# Recognition of the sulfurtransferase TusA by a helical minibinder

TusA is a small bacterial sulfur-carrier protein, here from Pseudomonadota.

Target sequence: MTEHLLDARGLTCPLPILRARKQLKLLEAGQCLTVLATDPSARRDFPSFCAQTGQRLVEESCDADGVLRFVIEKGA

Starting sequence of the 89-residue binder: SNNNNDIEAKLMEMLRRAYELLEKFKGKGGQQQEEEESVEELLEQLEQKIEQAEQQGNGGDDTDDIIEGLKIYVRIIKDQIKELKQQQQ

A model of the two together, with the target as the first chain:
């Protein structure tokens, strides 16, 4: 069970999205990428990014330290 | 100096400015025709500059990735504007 992680903490708009796009290009359909981010704009941008690119946003959460977490399933 | 870095930085600045204007649009509670028009104008300018940079073809692989990602980001902002307009009705 392979986990794919992109650590985008400390990066600001538009870098988390650009890095996530690059990583998702390497994945097969159905594989998931977990993205960690601290830029508040990621909360707005990742749902729209997934909708625009045909990916499925499986999970969105924020931990006690303010780290946003997105789990994105590569679309077909 | 590397001219590719200047172009990329300018494009990212324009996107960031469009994002800041969008945030003001969202914060005005939906009565923001002028703010909406300003965001759309900046997006059009950004699209034109992205196309210019793409047509020149002198970036590296990194520049092409940034250009393609910025195109997606522009569509993200346009979608957010559409959602805000629908919420105003």

The site on TusA comprised a loop (Thr12, Cys13 and Pro14) and two helical stretches, Leu15 to Lys25 and Ser41 to Thr53. It mixed nonpolar side chains, such as Ile17, Leu18 and Phe49, with charged ones, including Arg21, Arg44 and Asp45. The binder faced it with helices 1 and 3.

All structures and binding outcomes described here were predicted by computation, and none came from an assay. Each step introduced one or more mutations into the template, meaning the best design up to that point.

## Step 1: G69E

Following G69E, the complex was predicted to be less stable. Gly69, in binder helix 3, had only grazed the target's Leu18 and Arg21, and the glutamate variant could not be placed on the target with confidence. A glutamate might in principle pair with Arg21, but there was probably too little room where the helix passed so close. The starting design remained the template.

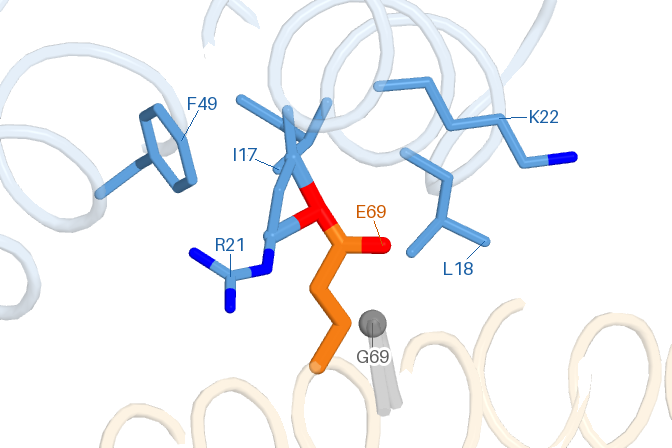
G69E beside target Leu18, Arg21 and Lys22, with the old side chain in gray, the new one in orange and target residues in blue. These views use one predicted model apiece and draw its polar contacts as dashes; the description keeps to bonds found in a majority of the models.

## Step 2: R75M

The computed verdict on R75M was no change in binding. Arg75 of binder helix 3 had lain against the target's Gln52 and formed a hydrogen bond with it, whereas methionine hardly reached that residue. The bond apparently contributed little, as is common where water can compete. The template kept arginine.

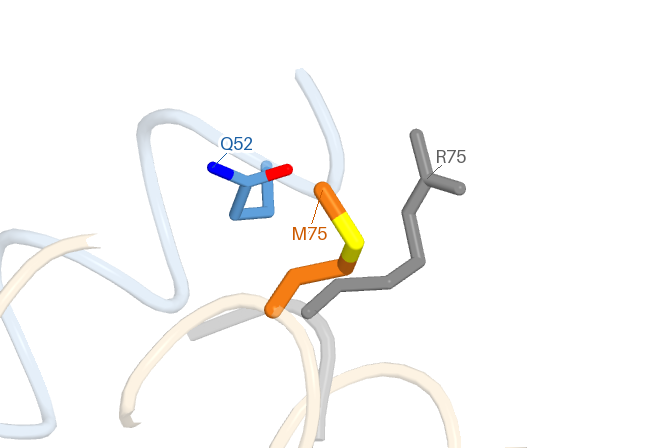
R75M and target Gln52.

## Step 3: Q80D

The Q80D variant was expected to bind on par with the template. Gln80, in binder helix 3, had brushed the target's Arg44, Asp45 and Ser48. Aspartate formed a salt bridge with Arg44, but binder Arg75 lost its hydrogen bond to target Gln52. That loss, or the nearby negative charge of Asp45, may have offset the new pairing. The mutation was not retained.

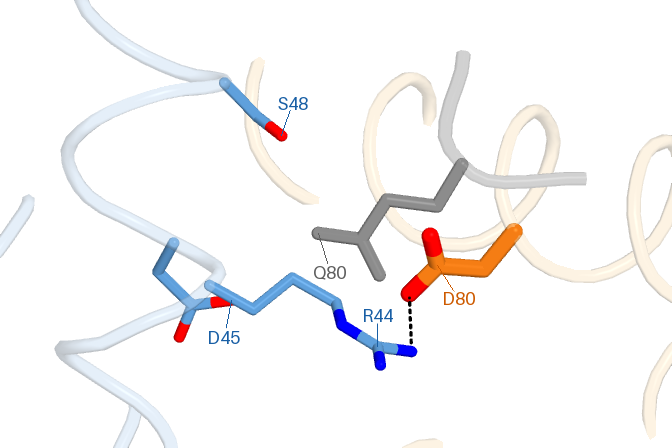
Q80D with target Arg44, Asp45 and Ser48.

## Step 4: Y19Q+I72S+I76F

Against the template, Y19Q+I72S+I76F lost on predicted affinity. In binder helix 1, Tyr19 had rested against the target's Ser41 and Arg44, with a hydrogen bond to the latter. In helix 3, Ile72 had covered target Phe49 and Thr53, and Ile76 had covered Ser48 and Phe49. The variant gave no reliable binding geometry, and the loss could not be assigned to any one mutation. All three were discarded.

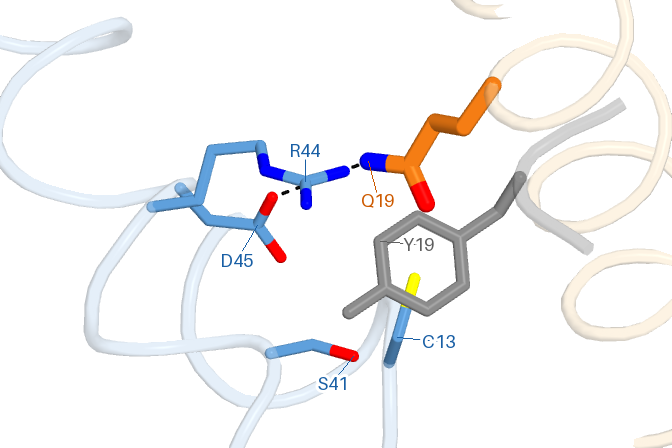
Y19Q with target Cys13, Ser41, Arg44 and Asp45.

## Step 5: K26R

With K26R, the binder was predicted to engage the target more readily. Lys26 of binder helix 1 had sat near the target's Arg44, a like charge. Arginine kept that charge but also made close contact with Arg44, while binder Glu23 lost its salt bridge to the same residue. Flat guanidinium groups can stack despite their repulsion, which may explain the gain. K26R entered the template.

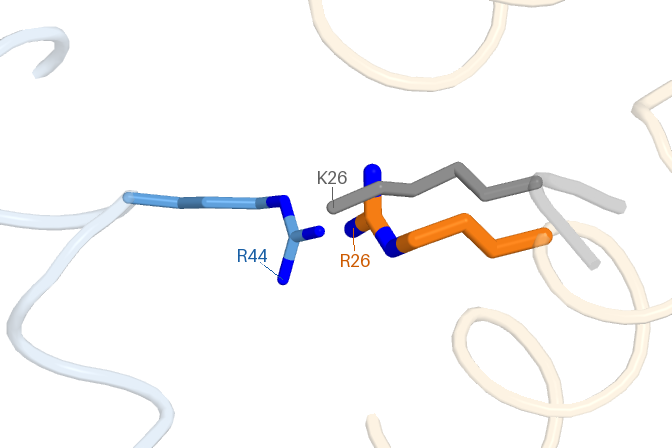
K26R and target Arg44.

## Step 6: I72S

Following I72S alone, the modelled complex was far less stable. The binder's Ile72 had pressed against target Phe49 and Thr53, and with serine no dependable arrangement of the two proteins emerged. A small polar side chain presumably left this largely nonpolar patch uncovered. Isoleucine stayed.

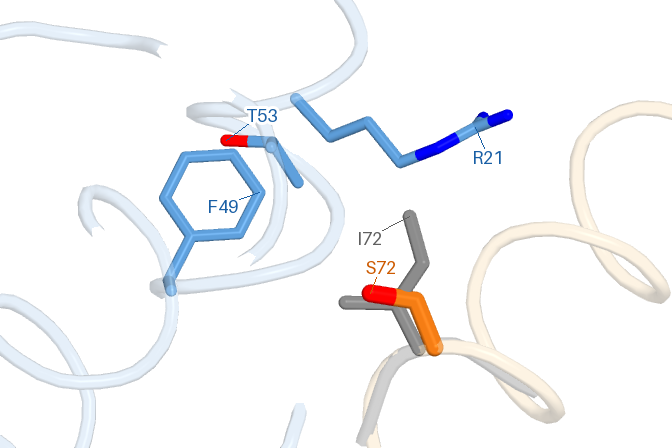
I72S with target Arg21, Phe49 and Thr53.

## Step 7: I76S

The computed verdict on I76S was a loss of binding. The binder's Ile76 had lain over target Ser48 and Phe49; serine instead touched Asp45 and formed a hydrogen bond with it. Binder Tyr73 exchanged its own bond to Asp45 for one to the backbone of target Ile17, and binder Ile72 reached target Gln52. Binder Arg26 and Leu70 came away from target Arg44 and Leu18, respectively. The new bonds apparently did not repay the lost packing, and the template was unchanged.

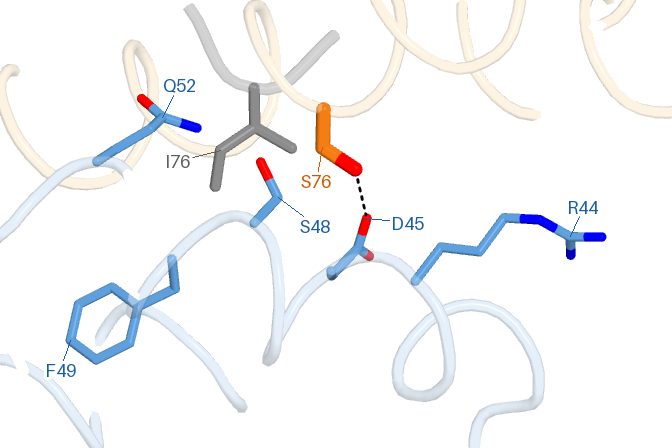
I76S with target Asp45, Ser48 and Phe49.

## Step 8: Q80F

For the Q80F variant, the expected binding matched the template's. In this template the binder's Gln80 rested against target Arg44, and phenylalanine extended the contact to Asp45. An aromatic ring can lie favorably against arginine but offers little to a carboxylate, so the added surface may have been worth little. Glutamine was kept.

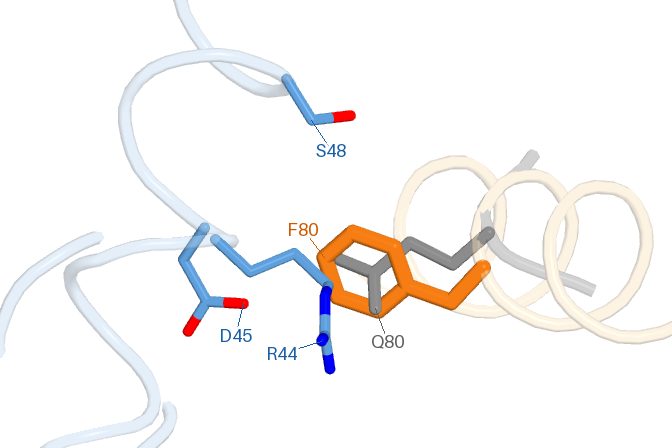
Q80F with target Arg44, Asp45 and Ser48.

## Step 9: Y73K

Against the template, Y73K lost heavily on predicted affinity. Tyr73 of binder helix 3 had nestled among the target's Cys13, Pro14, Ile17 and Asp45, forming a hydrogen bond with the aspartate. The lysine variant yielded no trustworthy model of the complex. Although lysine could complement Asp45, it probably could not replace a broad ring against the nonpolar residues. Tyrosine remained.

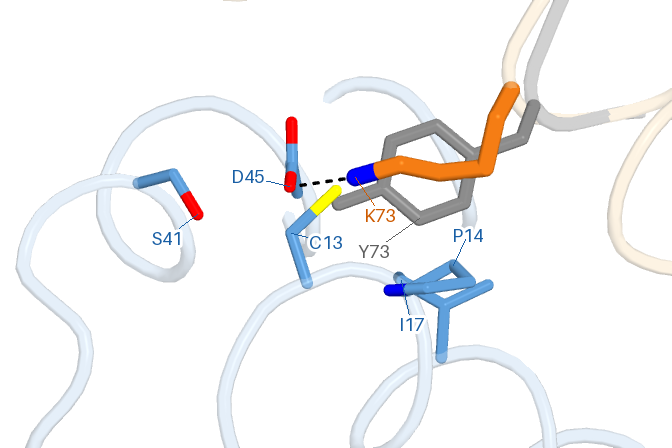
Y73K with target Cys13, Pro14, Ile17 and Asp45.

## Step 10: I76H

With I76H, the binder was predicted to engage the target less readily. Histidine kept the isoleucine's contact with target Ser48, added Arg44 and formed a hydrogen bond with Asp45, but it gave up Phe49. Binder Tyr19 and Leu70 also lost touch with target Ser41 and Leu18, respectively. As with serine, a polar bond seemed a poor exchange for nonpolar contact with Phe49. The mutation was set aside.

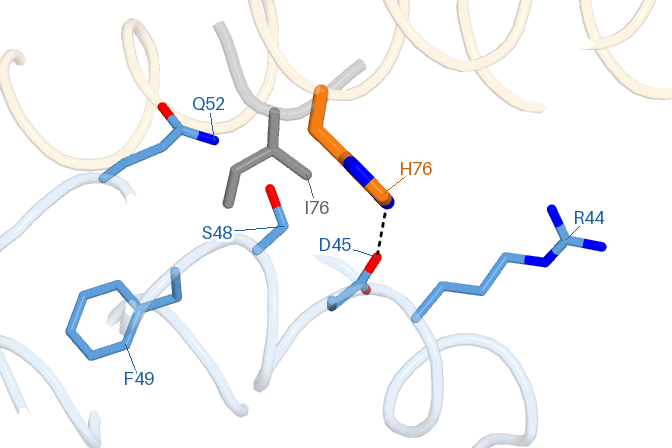
I76H with target Arg44, Asp45, Ser48 and Phe49.

## Step 11: Y19R

Following Y19R, the complex was computed to be far more stable. In this template, the binder's Tyr19 lay against target Cys13 and Ser41 and formed a hydrogen bond with Asp45. Arginine kept the contacts with Cys13 and Ser41, added a hydrogen bond to Ser41 and made a salt bridge with Asp45. Binder Ile76 also gained contact with target Ile17 and Asp45, although the salt bridge between binder Asp62 and target Lys22 disappeared. Arginine probably suited the site because its long stem preserved packing while delivering a positive charge to the carboxylate. Y19R was carried forward.

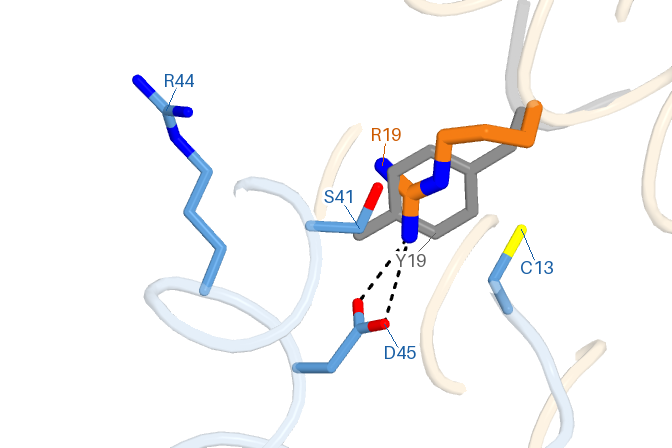
Y19R with target Cys13, Ser41 and Asp45.

## Step 12: R19N

The computed verdict on R19N was a large loss of binding. Asparagine still touched target Cys13 and formed a hydrogen bond with Ser41, but being short and neutral it made no salt bridge with Asp45. Binder Ile76 also withdrew from target Ile17. The return of the Asp62 salt bridge to target Lys22, and a new contact between binder Leu70 and target Pro14, did not compensate. This supported the inference that reaching Asp45 with a positive charge mattered, and arginine stayed.

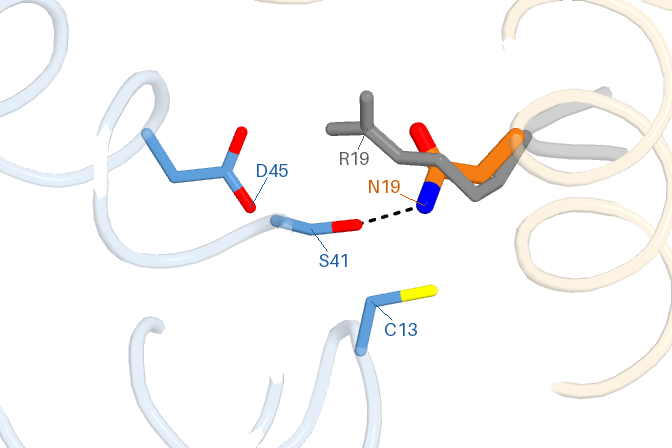
R19N with target Cys13, Ser41 and Asp45.

## Step 13: R26E+I76T+Q80R

The R26E+I76T+Q80R variant was expected to bind far more weakly than the template. The binder's Arg26 and Gln80 had both touched target Arg44, Gln80 had formed a hydrogen bond with Asp45, and Ile76 had spanned Ile17, Asp45, Ser48 and Phe49. The variant had no well-defined binding mode, even though glutamate offered a charge opposite to that of Arg44. Threonine at 76 was a plausible liability, given the other polar residues tried there, but its effect was not isolated. None of the three was kept.

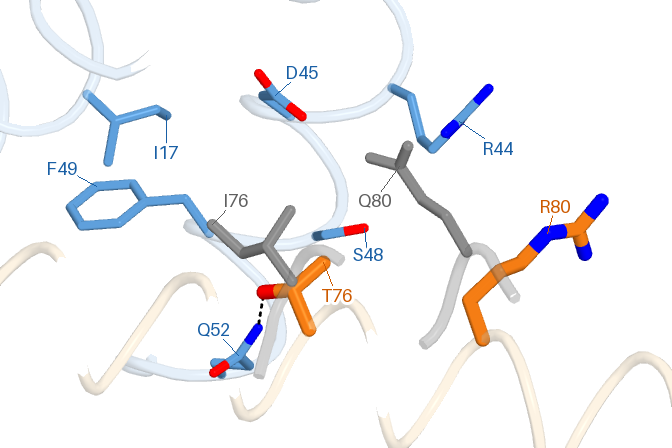
I76T+Q80R with target Ile17, Arg44, Asp45 and Phe49.

## Step 14: I81L

Against the template, I81L won on predicted affinity. Neither isoleucine nor leucine at this position in binder helix 3 made lasting contact with the target, and the only interface change was that binder Gln80 moved off target Arg44. The contacts therefore did not explain the gain, though leucine's greater preference for helices may have helped. I81L joined the template.

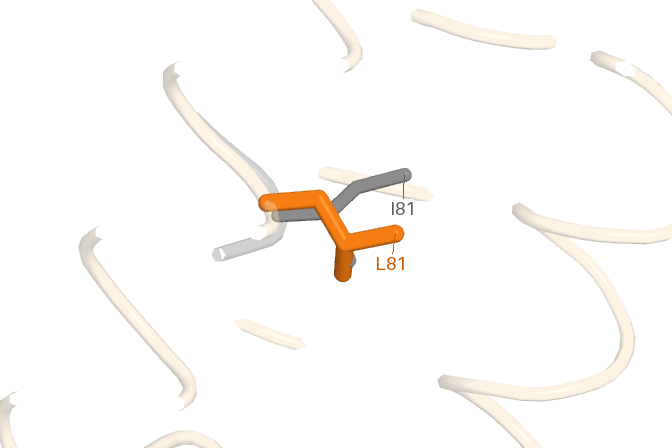
I81L, with no target residue close enough to be drawn.

## Step 15: I76A

With I76A, the binder was predicted to engage the target much less readily. Where the binder's isoleucine had spanned target Ile17, Asp45, Ser48 and Phe49, alanine only skimmed Ser48 and Gln52. Binder Gln80 regained contact with target Arg44, to little apparent benefit. Since alanine is nonpolar and favors helices, the result suggested that this position needed bulk as well as hydrophobicity. Isoleucine was retained.

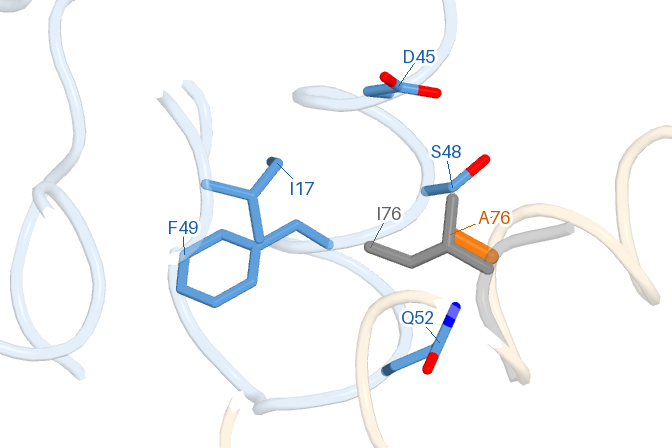
I76A with target Ile17, Asp45, Ser48 and Phe49.

## Step 16: D79S

Following D79S, the modelled complex was about equally stable. Asp79 of binder helix 3 had formed a hydrogen bond with target Gln52, which serine scarcely reached. As in step 2, a single bond to Gln52 appeared dispensable. The template kept aspartate.

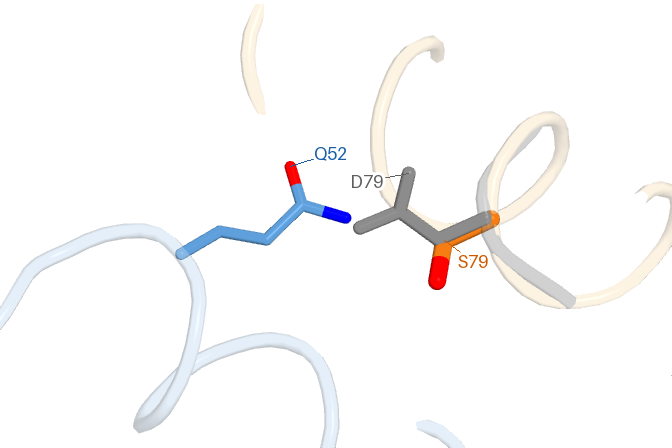
D79S and target Gln52.

## Step 17: N5R+M12I+L70M

The computed verdict on N5R+M12I+L70M was a gain in binding. Position 5, in binder helix 1, made no persistent target contact before or after. In the same helix, Ile12 kept the methionine's contact with target Pro14 but not with Leu15. In helix 3, Met70 met target Leu18 more lightly than leucine had. Meanwhile, the binder's unchanged Arg16 gained a hydrogen bond to target Thr12. A better fit against the loop may have contributed, but no single mutation could be credited. All three were adopted.

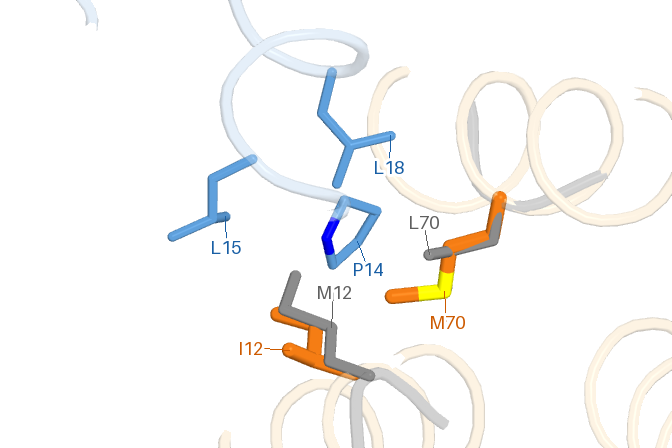
M12I+L70M with target Pro14, Leu15 and Leu18.

## The resulting design

The best design overall carried N5R+M12I+Y19R+K26R+L70M+I81L. It was predicted to bind far better than the starting design, and its interface was modelled with confidence.

Final sequence: SNNNRDIEAKLIEMLRRARELLEKFRGKGGQQQEEEESVEELLEQLEQKIEQAEQQGNGGDDTDDIIEGMKIYVRIIKDQLKELKQQQQ

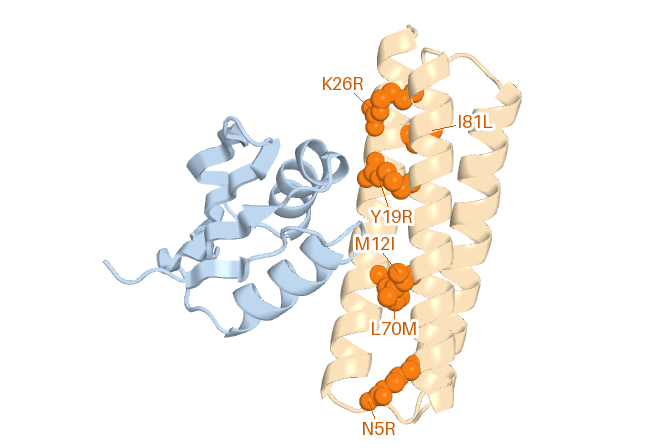
The whole final complex, with the target in pale blue, the binder in pale orange and side chains that differ from the start as orange spheres.

## What TusA wants from a binder

The predictions favored a nonpolar core supplied by binder helix 3. Ile72 covered target Phe49 and Thr53, Ile76 reached from Ile17 to Phe49, and Tyr73 set its ring against Cys13, Pro14 and Ile17 while bonding to Asp45. From helix 1, they favored arginine at 19, paired with target Asp45, and arginine over lysine at 26, beside target Arg44. Away from the interface, leucine was preferred to isoleucine at 81.

Around this core, binder Ile12, Leu15 and Arg16 met the target loop, and binder Asp65 formed salt bridges with target Arg21 and Lys25, although these contributions were not tested individually. Binder positions 75, 79 and 80 tolerated the single substitutions tried.

The predictions argued against glutamate in place of Gly69, serine at 72, lysine at 73, small or polar residues at 76, and a short neutral side chain at 19. They favored adding polar interactions where packing was preserved, and disfavored giving up cover of Phe49 to gain a hydrogen bond.